Nanobody design against a gammaproteobacterial N-acetyltransferase

This site on a gammaproteobacterial N-acetyltransferase posed a problem of mixed chemistry. Its helices, strands and loop set nonpolar and aromatic side chains close to charges of both signs, so a binder had to cover greasy surface while accommodating polar groups that are costly to bury.

Target sequence: MIRPYHPTDSDALLDLWLRASLQAHDFVPETFWYEQLPAMRELYLPQAETLVLEEQGQVLGFASLHEQRLAALFVSPDAQGRGLGSQLLDETKRRRNRLELGVYRANTRAVAFYRAGGFVTLDETRDPHTGQPELTMCWSRQ

Starting nanobody: DVQLQESGGGLVQAGGSLRLSCAASGSVSSLFAMGWWRQAPGKEREFVARIENNGVTYLADSVKGRFTISIDSAENTLALQMNRLKPEDTAVYYCFAVDFRNYWGQGTQVTVSS

Predicted starting complex, target first:
Amino acid sequence: MIRPYHPTDSDALLDLWLRASLQAHDFVPETFWYEQLPAMRELYLPQAETLVLEEQGQVLGFASLHEQRLAALFVSPDAQGRGLGSQLLDETKRRRNRLELGVYRANTRAVAFYRAGGFVTLDETRDPHTGQPELTMCWSRQ
Amino acid sequence: DVQLQESGGGLVQAGGSLRLSCAASGSVSSLFAMGWWRQAPGKEREFVARIENNGVTYLADSVKGRFTISIDSAENTLALQMNRLKPEDTAVYYCFAVDFRNYWGQGTQVTVSS
């Protein structure tokens, strides 16, 4: 079930975000992700439109939107390989005519996921948080 | 959209000081952080300093004690005060800002002669 985020979800969401980020981004120092927790809680989540994928009271994934940007899409490491990421992505597409995102070039699994989801690469820059090469990708409704 | 304009770069003798500025314009009310990276010839881009909207600052170890980052919130102007400059500080300095997107300036050259 995909439902809107509620503030009572913040602890579960941030735990999921942290675990998924550490798994997917071994090329980024671990301390960075812990240092970003306050910004996620205090700046990102309050300003984003966040959708939560829940089963039997457990948060298994989420996606965050701001304007035309897909700011986050994460699935619990324990629930990967079940098509949950595609379900979240499809829901975000129902809410926007165009989506734009950043994804680290080194996260080849995520790049392949978005390409399969109809995203194309527009540009490559550097993420100012980590210095890592980052692709800008977009999708538009046809 | 946010536009960034750097200024204050130039040539300075070792031991001297420079103050870099980065003026932010456009949709600036919701910025989460601003800061600086630098790139010396033949090297990868290196983090210098960041200031977050809550006032917390981060500096690279190589510049701690010599550089100070600050922001004039009334004018959305980021400053980097660089003291006791060394030849190793020679680089193009890039301003950045972040909200849900990343923004980069075009860079300003700092040259420290020995």

Residues are numbered sequentially along each chain, without an antibody numbering scheme. All structures and outcomes here came from computational prediction, and none was measured in an assay.

In the starting model, the binder's CDR3 reached the target's helical and strand residues, while its framework Trp37 and Trp104 lay against the target's Pro128 loop. Each mutant was built on the best design so far, called the current lead, and compared with it.

Mutant 1. Arg101→Ala/Asn102→Ile changed neighbouring CDR3 residues. Arg101 had rested against the target's like-charged Arg69, while Asn102 had touched its Pro128 and hydrogen-bonded to its Glu134. The mutant was classified as strongly affinity-reducing in the prediction. No reliable pose emerged. Removing polar groups beside charged target residues may have been costly, but this pair could not apportion the blame.

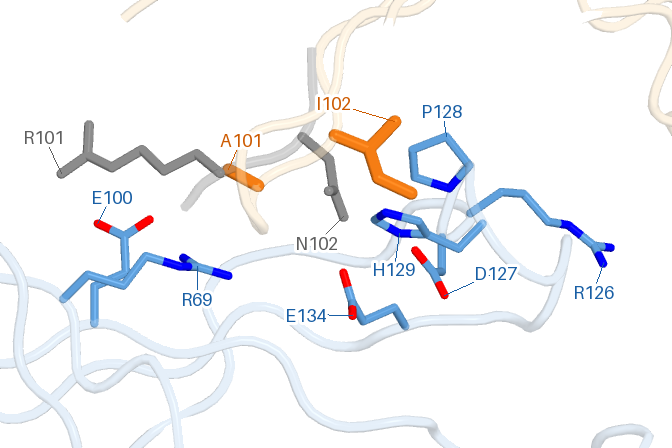
Arg101→Ala/Asn102→Ile overlaid on the earlier pose near target Arg69, Pro128 and Glu134, with old side chains gray, new ones orange and target residues blue. Only one of the repeated predictions is pictured each time, with dashes for its possible hydrogen bonds; the text follows the consensus of the predictions, so the two can differ.

Mutant 2. Asp99→Ile replaced a CDR3 residue that had only grazed the target's Tyr44. The edit was predicted to destabilize the complex severely, and the binder could not be placed with confidence. So faint a contact did not explain the loss; a branched hydrophobic residue may have disturbed the loop's shape.

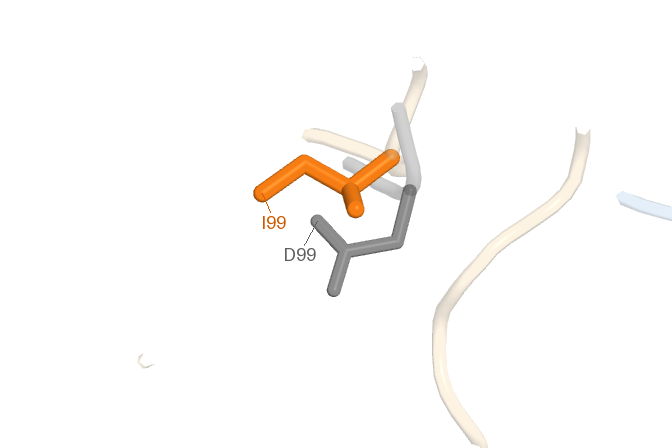
Asp99→Ile in the binder, overlaid on the earlier pose.

Mutant 3. Arg101→Ile removed the positive charge beside the target's Arg69. For the modelled complex, this was a large affinity-reducing change. Ile101 still lay against Arg69, while elsewhere the binder's Val98 lost the target's Pro128, its Arg50 reached His129 and its Asn102 hydrogen-bonded to Asp127. Any relief from charge repulsion was apparently outweighed, perhaps because a nonpolar side chain suited this charged patch poorly.

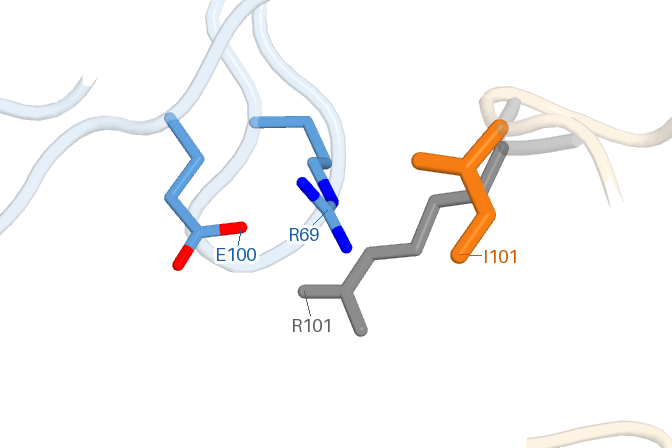
Arg101→Ile with target Arg69 and Glu100.

Mutant 4. Asn53→Gln lengthened a CDR2 side chain that had sat against the target's Leu43. Introducing it raised the predicted affinity, and the mutant became the current lead. Gln53 only brushed Leu43 in this model, so the contacts did not account for the gain.

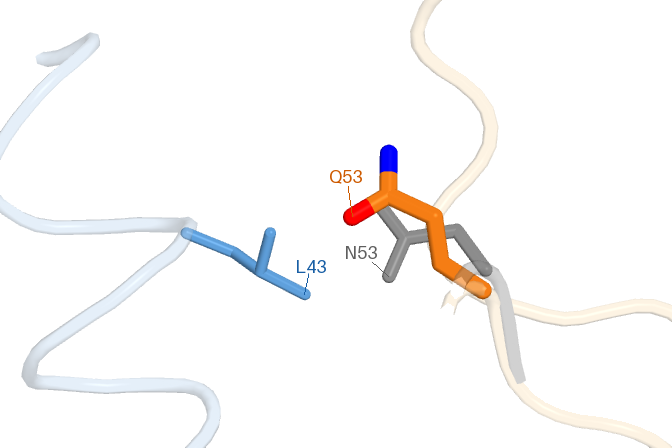
Asn53→Gln with target Leu43.

Mutant 5. Ala33→Ser/Thr57→Ile altered CDR1 and CDR2 positions that had made no lasting contact with the target. Predicted binding was stronger than for the current lead, and both edits were carried forward. Ser33 hydrogen-bonded to the target's His129, whereas Ile57 stayed out of contact. The binder's Arg50 also settled against His129, and its Trp37 lost the target's Thr130. The new hydrogen bond was a plausible contributor, although the pairing left the credit unassigned.

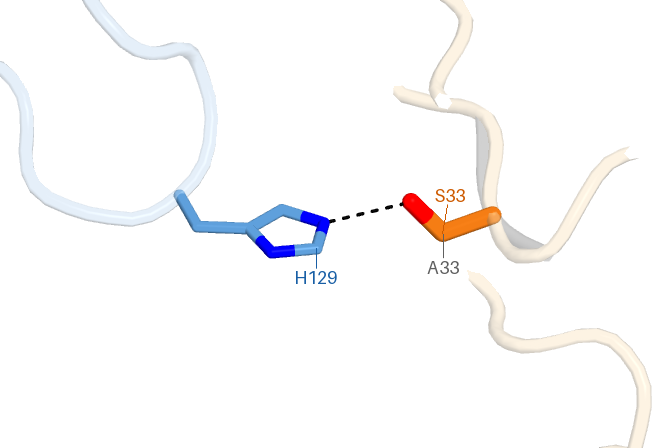
Ala33→Ser with target His129.

Mutant 6. Phe100→Leu changed the CDR3 residue nestled among the target's Tyr44, Gln47, Ala48, His66 and Ala71, with its backbone hydrogen-bonded to Arg69. The computed classification was strongly affinity-reducing. Leu100 kept the backbone bond, touched Arg69 and still met Tyr44, His66 and Ala71, but no longer reached Gln47 or Ala48. The pocket seemed to need the breadth of a large, flat ring.

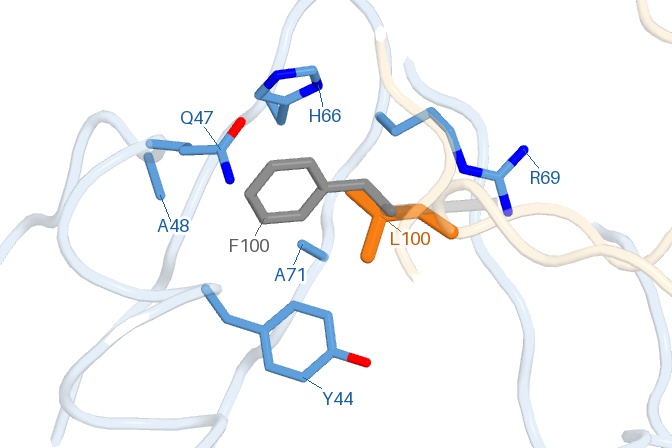
Phe100→Leu with target Tyr44, Gln47, Ala48, His66, Arg69 and Ala71.

Mutant 7. Ser30→Gly removed a CDR1 side chain in marginal contact with the target's Gln47. The predicted stability of the complex was essentially unchanged, and the edit was not kept. Gly30 made no persistent contact, and the binder's Trp37 regained the target's Thr130. The serine probably contributed little.

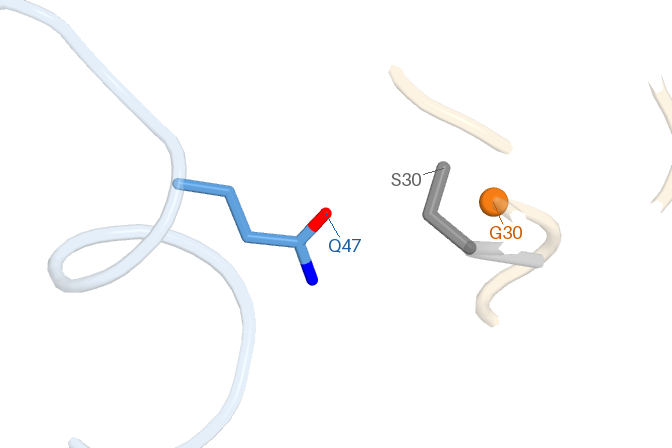
Ser30→Gly with target Gln47.

Mutant 8. Ser33→Gly took away the binder hydroxyl that had bonded to the target's His129. In the model this was an affinity-reducing change. Gly33 lost touch with the target, although the binder's Phe32 gained Gln47 and its Trp37 gained Thr130. The result supported a useful role for the hydrogen bond, though glycine might also have loosened CDR1.

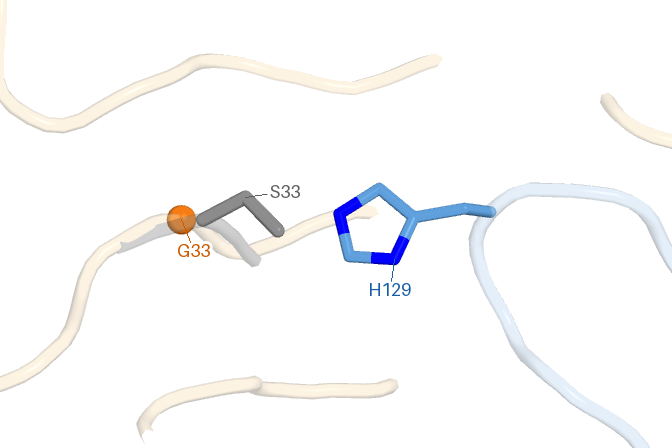
Ser33→Gly with target His129.

Mutant 9. Phe96→Met replaced the ring at the base of CDR3 that had lain against the target's Pro128. Introducing it sharply lowered the predicted affinity. Met96 still touched Pro128, but the binder's Arg50 traded the target's His129 for a salt bridge with Glu35, its Arg101 left Arg69, and its Trp37 picked up Thr130. Aromatic rings stack well on proline, and a flexible chain probably seated this loop less securely.

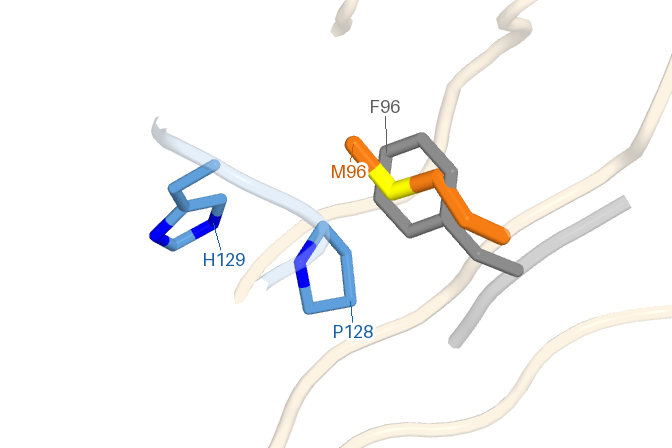
Phe96→Met with target Pro128 and His129.

Mutant 10. Leu31→Phe enlarged a CDR1 residue that had no regular contact with the target. Binding was expected to be stronger than for the current lead, which this mutant replaced. Phe31 also stayed clear of the target, but its neighbour Phe32 gained contact with the target's Gln47. The benefit may have been indirect, through the conformation of CDR1.

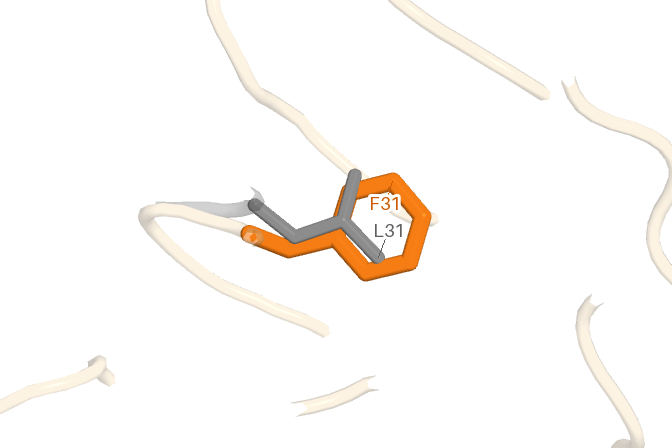
Leu31→Phe in the binder's CDR1.

Mutant 11. Tyr58→Glu/Phe100→Val changed a CDR2 tyrosine that had leaned on the target's Glu35, together with the CDR3 ring in the pocket by Tyr44 and His66. The prediction classed the pair as strongly affinity-reducing. Glu58 brought a like charge close to Glu35, and Val100 touched only His66 and Arg69, keeping its backbone bond. The binder's framework Glu44 also lost a salt bridge to the target's Arg126. Repulsion and an underfilled pocket were both plausible causes, and could not be separated.

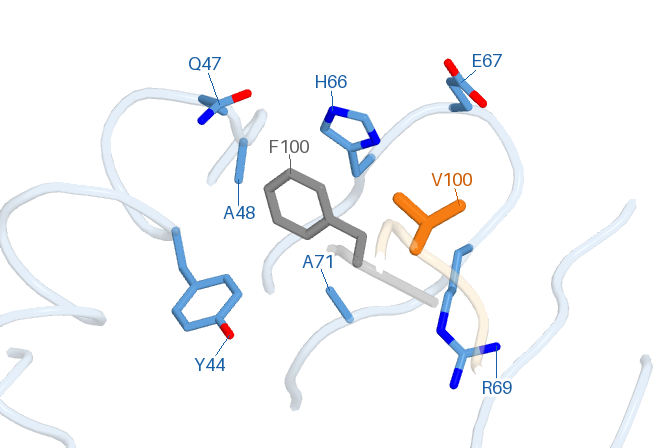
Phe100→Val with target Tyr44, Gln47, Ala48, His66, Arg69 and Ala71.

Mutant 12. Asn102→Ile, now alone, removed the binder amide that had touched the target's Pro128 and bonded to its Glu134. It was predicted to destabilize the complex greatly, and no dependable pose was found. Isoleucine cannot donate a side-chain hydrogen bond to a carboxylate, a likely reason for the loss. This edit might therefore have sufficed to explain mutant 1.

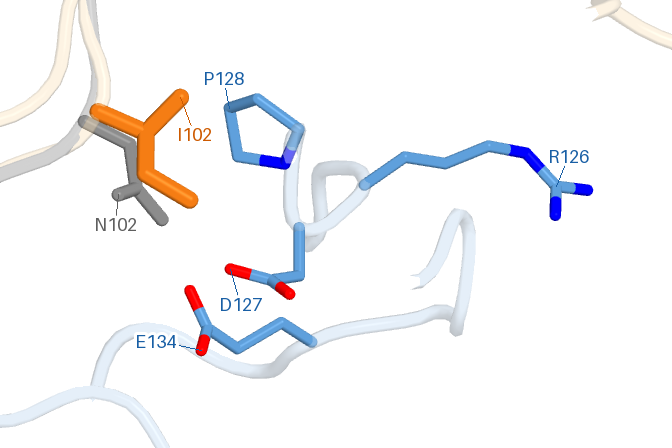
Asn102→Ile overlaid on the earlier pose near target Arg126, Asp127, Pro128 and Glu134.

Mutant 13. Phe100→His/Arg101→Tyr replaced the binder's pocket-filling ring and the adjacent arginine, which in the current lead lay against the target's Arg69 and formed a salt bridge with the target's Glu100. For the computed complex, this was a large affinity-reducing change. The binder's position was left uncertain. A smaller, more polar ring and a bulky residue beside Arg69 could each have been responsible.

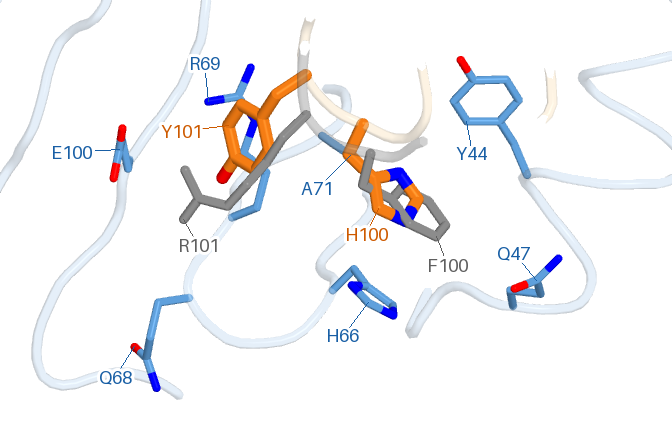
Phe100→His/Arg101→Tyr overlaid on the earlier pose near target Tyr44, His66, Arg69 and Glu100.

Mutant 14. Phe100→Trp enlarged the binder ring held among the target's Tyr44, Gln47, Ala48, His66 and Ala71. Introducing it kept the predicted affinity about the same, and Phe100 was retained. Trp100 preserved those contacts and the backbone bond to Arg69, and added a hydrogen bond to His66, while the binder's Glu44 lost its salt bridge to the target's Arg126. The pocket apparently accepted either large aromatic.

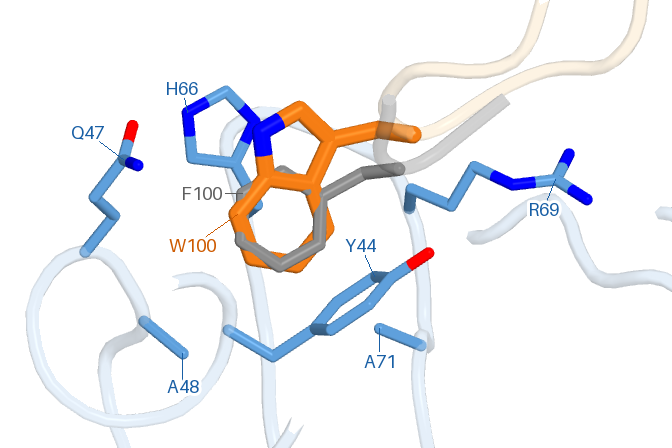
Phe100→Trp with target Tyr44, Gln47, Ala48, His66, Arg69 and Ala71.

Mutant 15. Ser33→Tyr put a large ring in place of the binder's small hydrogen-bonding partner for the target's His129. Modelled binding was far weaker than for the current lead. Tyr33 pressed against His129 without the hydrogen bond, and the binder's Arg50 lost its contact with that histidine. Taken with the glycine result, this suggested that the position needed to be both small and polar.

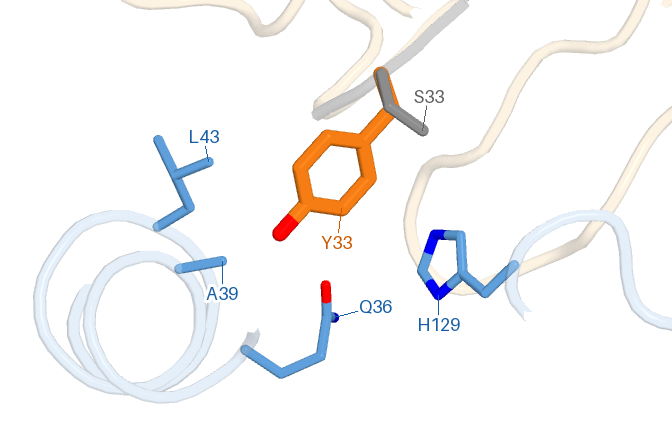
Ser33→Tyr with target Gln36, Ala39, Leu43 and His129.

Mutant 16. Arg101→Asn removed the binder charge that had sat between the target's Arg69 and Glu100. The mutant was classified as affinity-neutral in the prediction and was not adopted. Asn101 gave up the salt bridge but hydrogen-bonded to Arg69. Alongside the isoleucine result, this implied that polarity mattered more here than positive charge.

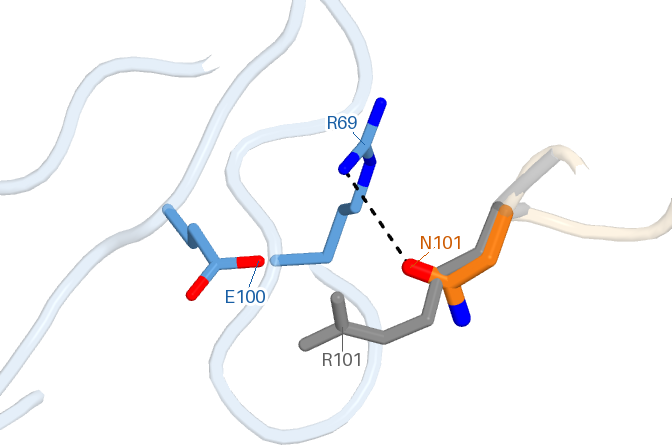
Arg101→Asn with target Arg69 and Glu100.

Mutant 17. Asp99→Asn neutralized the CDR3 residue that had skimmed the target's Tyr44. It left the predicted stability of the complex about unchanged and was not carried forward. Asn99 made a backbone hydrogen bond with Tyr44. Since isoleucine had fared so poorly here, a small polar side chain seemed to matter more than the charge.

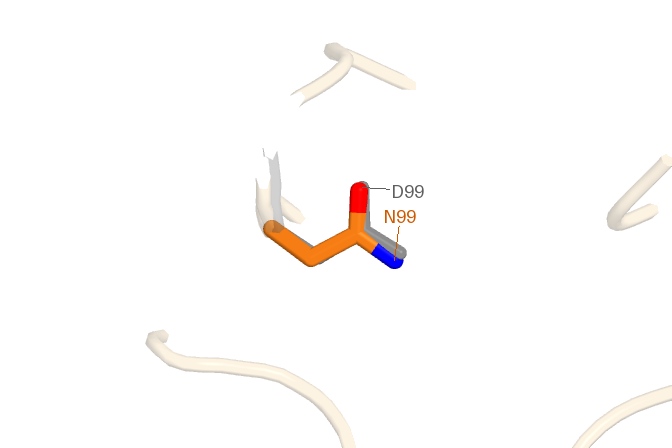
Asp99→Asn in the binder's CDR3.

The best design overall was mutant 10, carrying Leu31→Phe/Ala33→Ser/Asn53→Gln/Thr57→Ile. It was predicted to bind far better than the starting nanobody, with a confidently modelled interface.

Final nanobody: DVQLQESGGGLVQAGGSLRLSCAASGSVSSFFSMGWWRQAPGKEREFVARIEQNGVIYLADSVKGRFTISIDSAENTLALQMNRLKPEDTAVYYCFAVDFRNYWGQGTQVTVSS

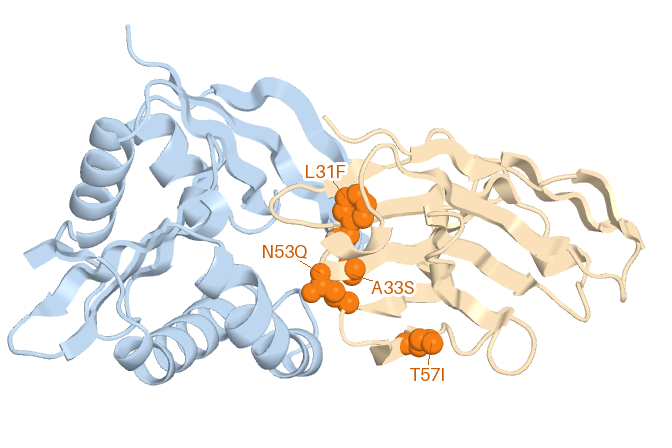
The final complex, with the target pale blue, the binder pale orange and side chains that differ from the start as orange spheres.

The predictions favored a binder with aromatic residues on two parts of this target. One was the pocket lined by Tyr44, Gln47, Ala48, His66 and Ala71, best filled by Phe or Trp at binder position 100. The other was the Pro128 loop, which preferred the binder's Phe96 to methionine. The binder's Trp37, Val98 and Trp104 also covered that loop, and its Phe32 covered the target's Leu43, Tyr44 and Gln47, although none of these was varied.

Around those anchors, the models favored polar binder residues: Ser33 for the target's His129, Asn102 for its Glu134, Arg or Asn at 101 beside its Arg69, and Asp or Asn at 99. They disfavored isoleucine at 99, 101 or 102, a smaller aliphatic residue at 100, and either glycine or a bulky ring at 33. An acid facing the target's Glu35 was suspect but never tested alone. All the predicted gains came from CDR1 and CDR2, sometimes without a new direct contact, while CDR3 edits at best matched the current lead.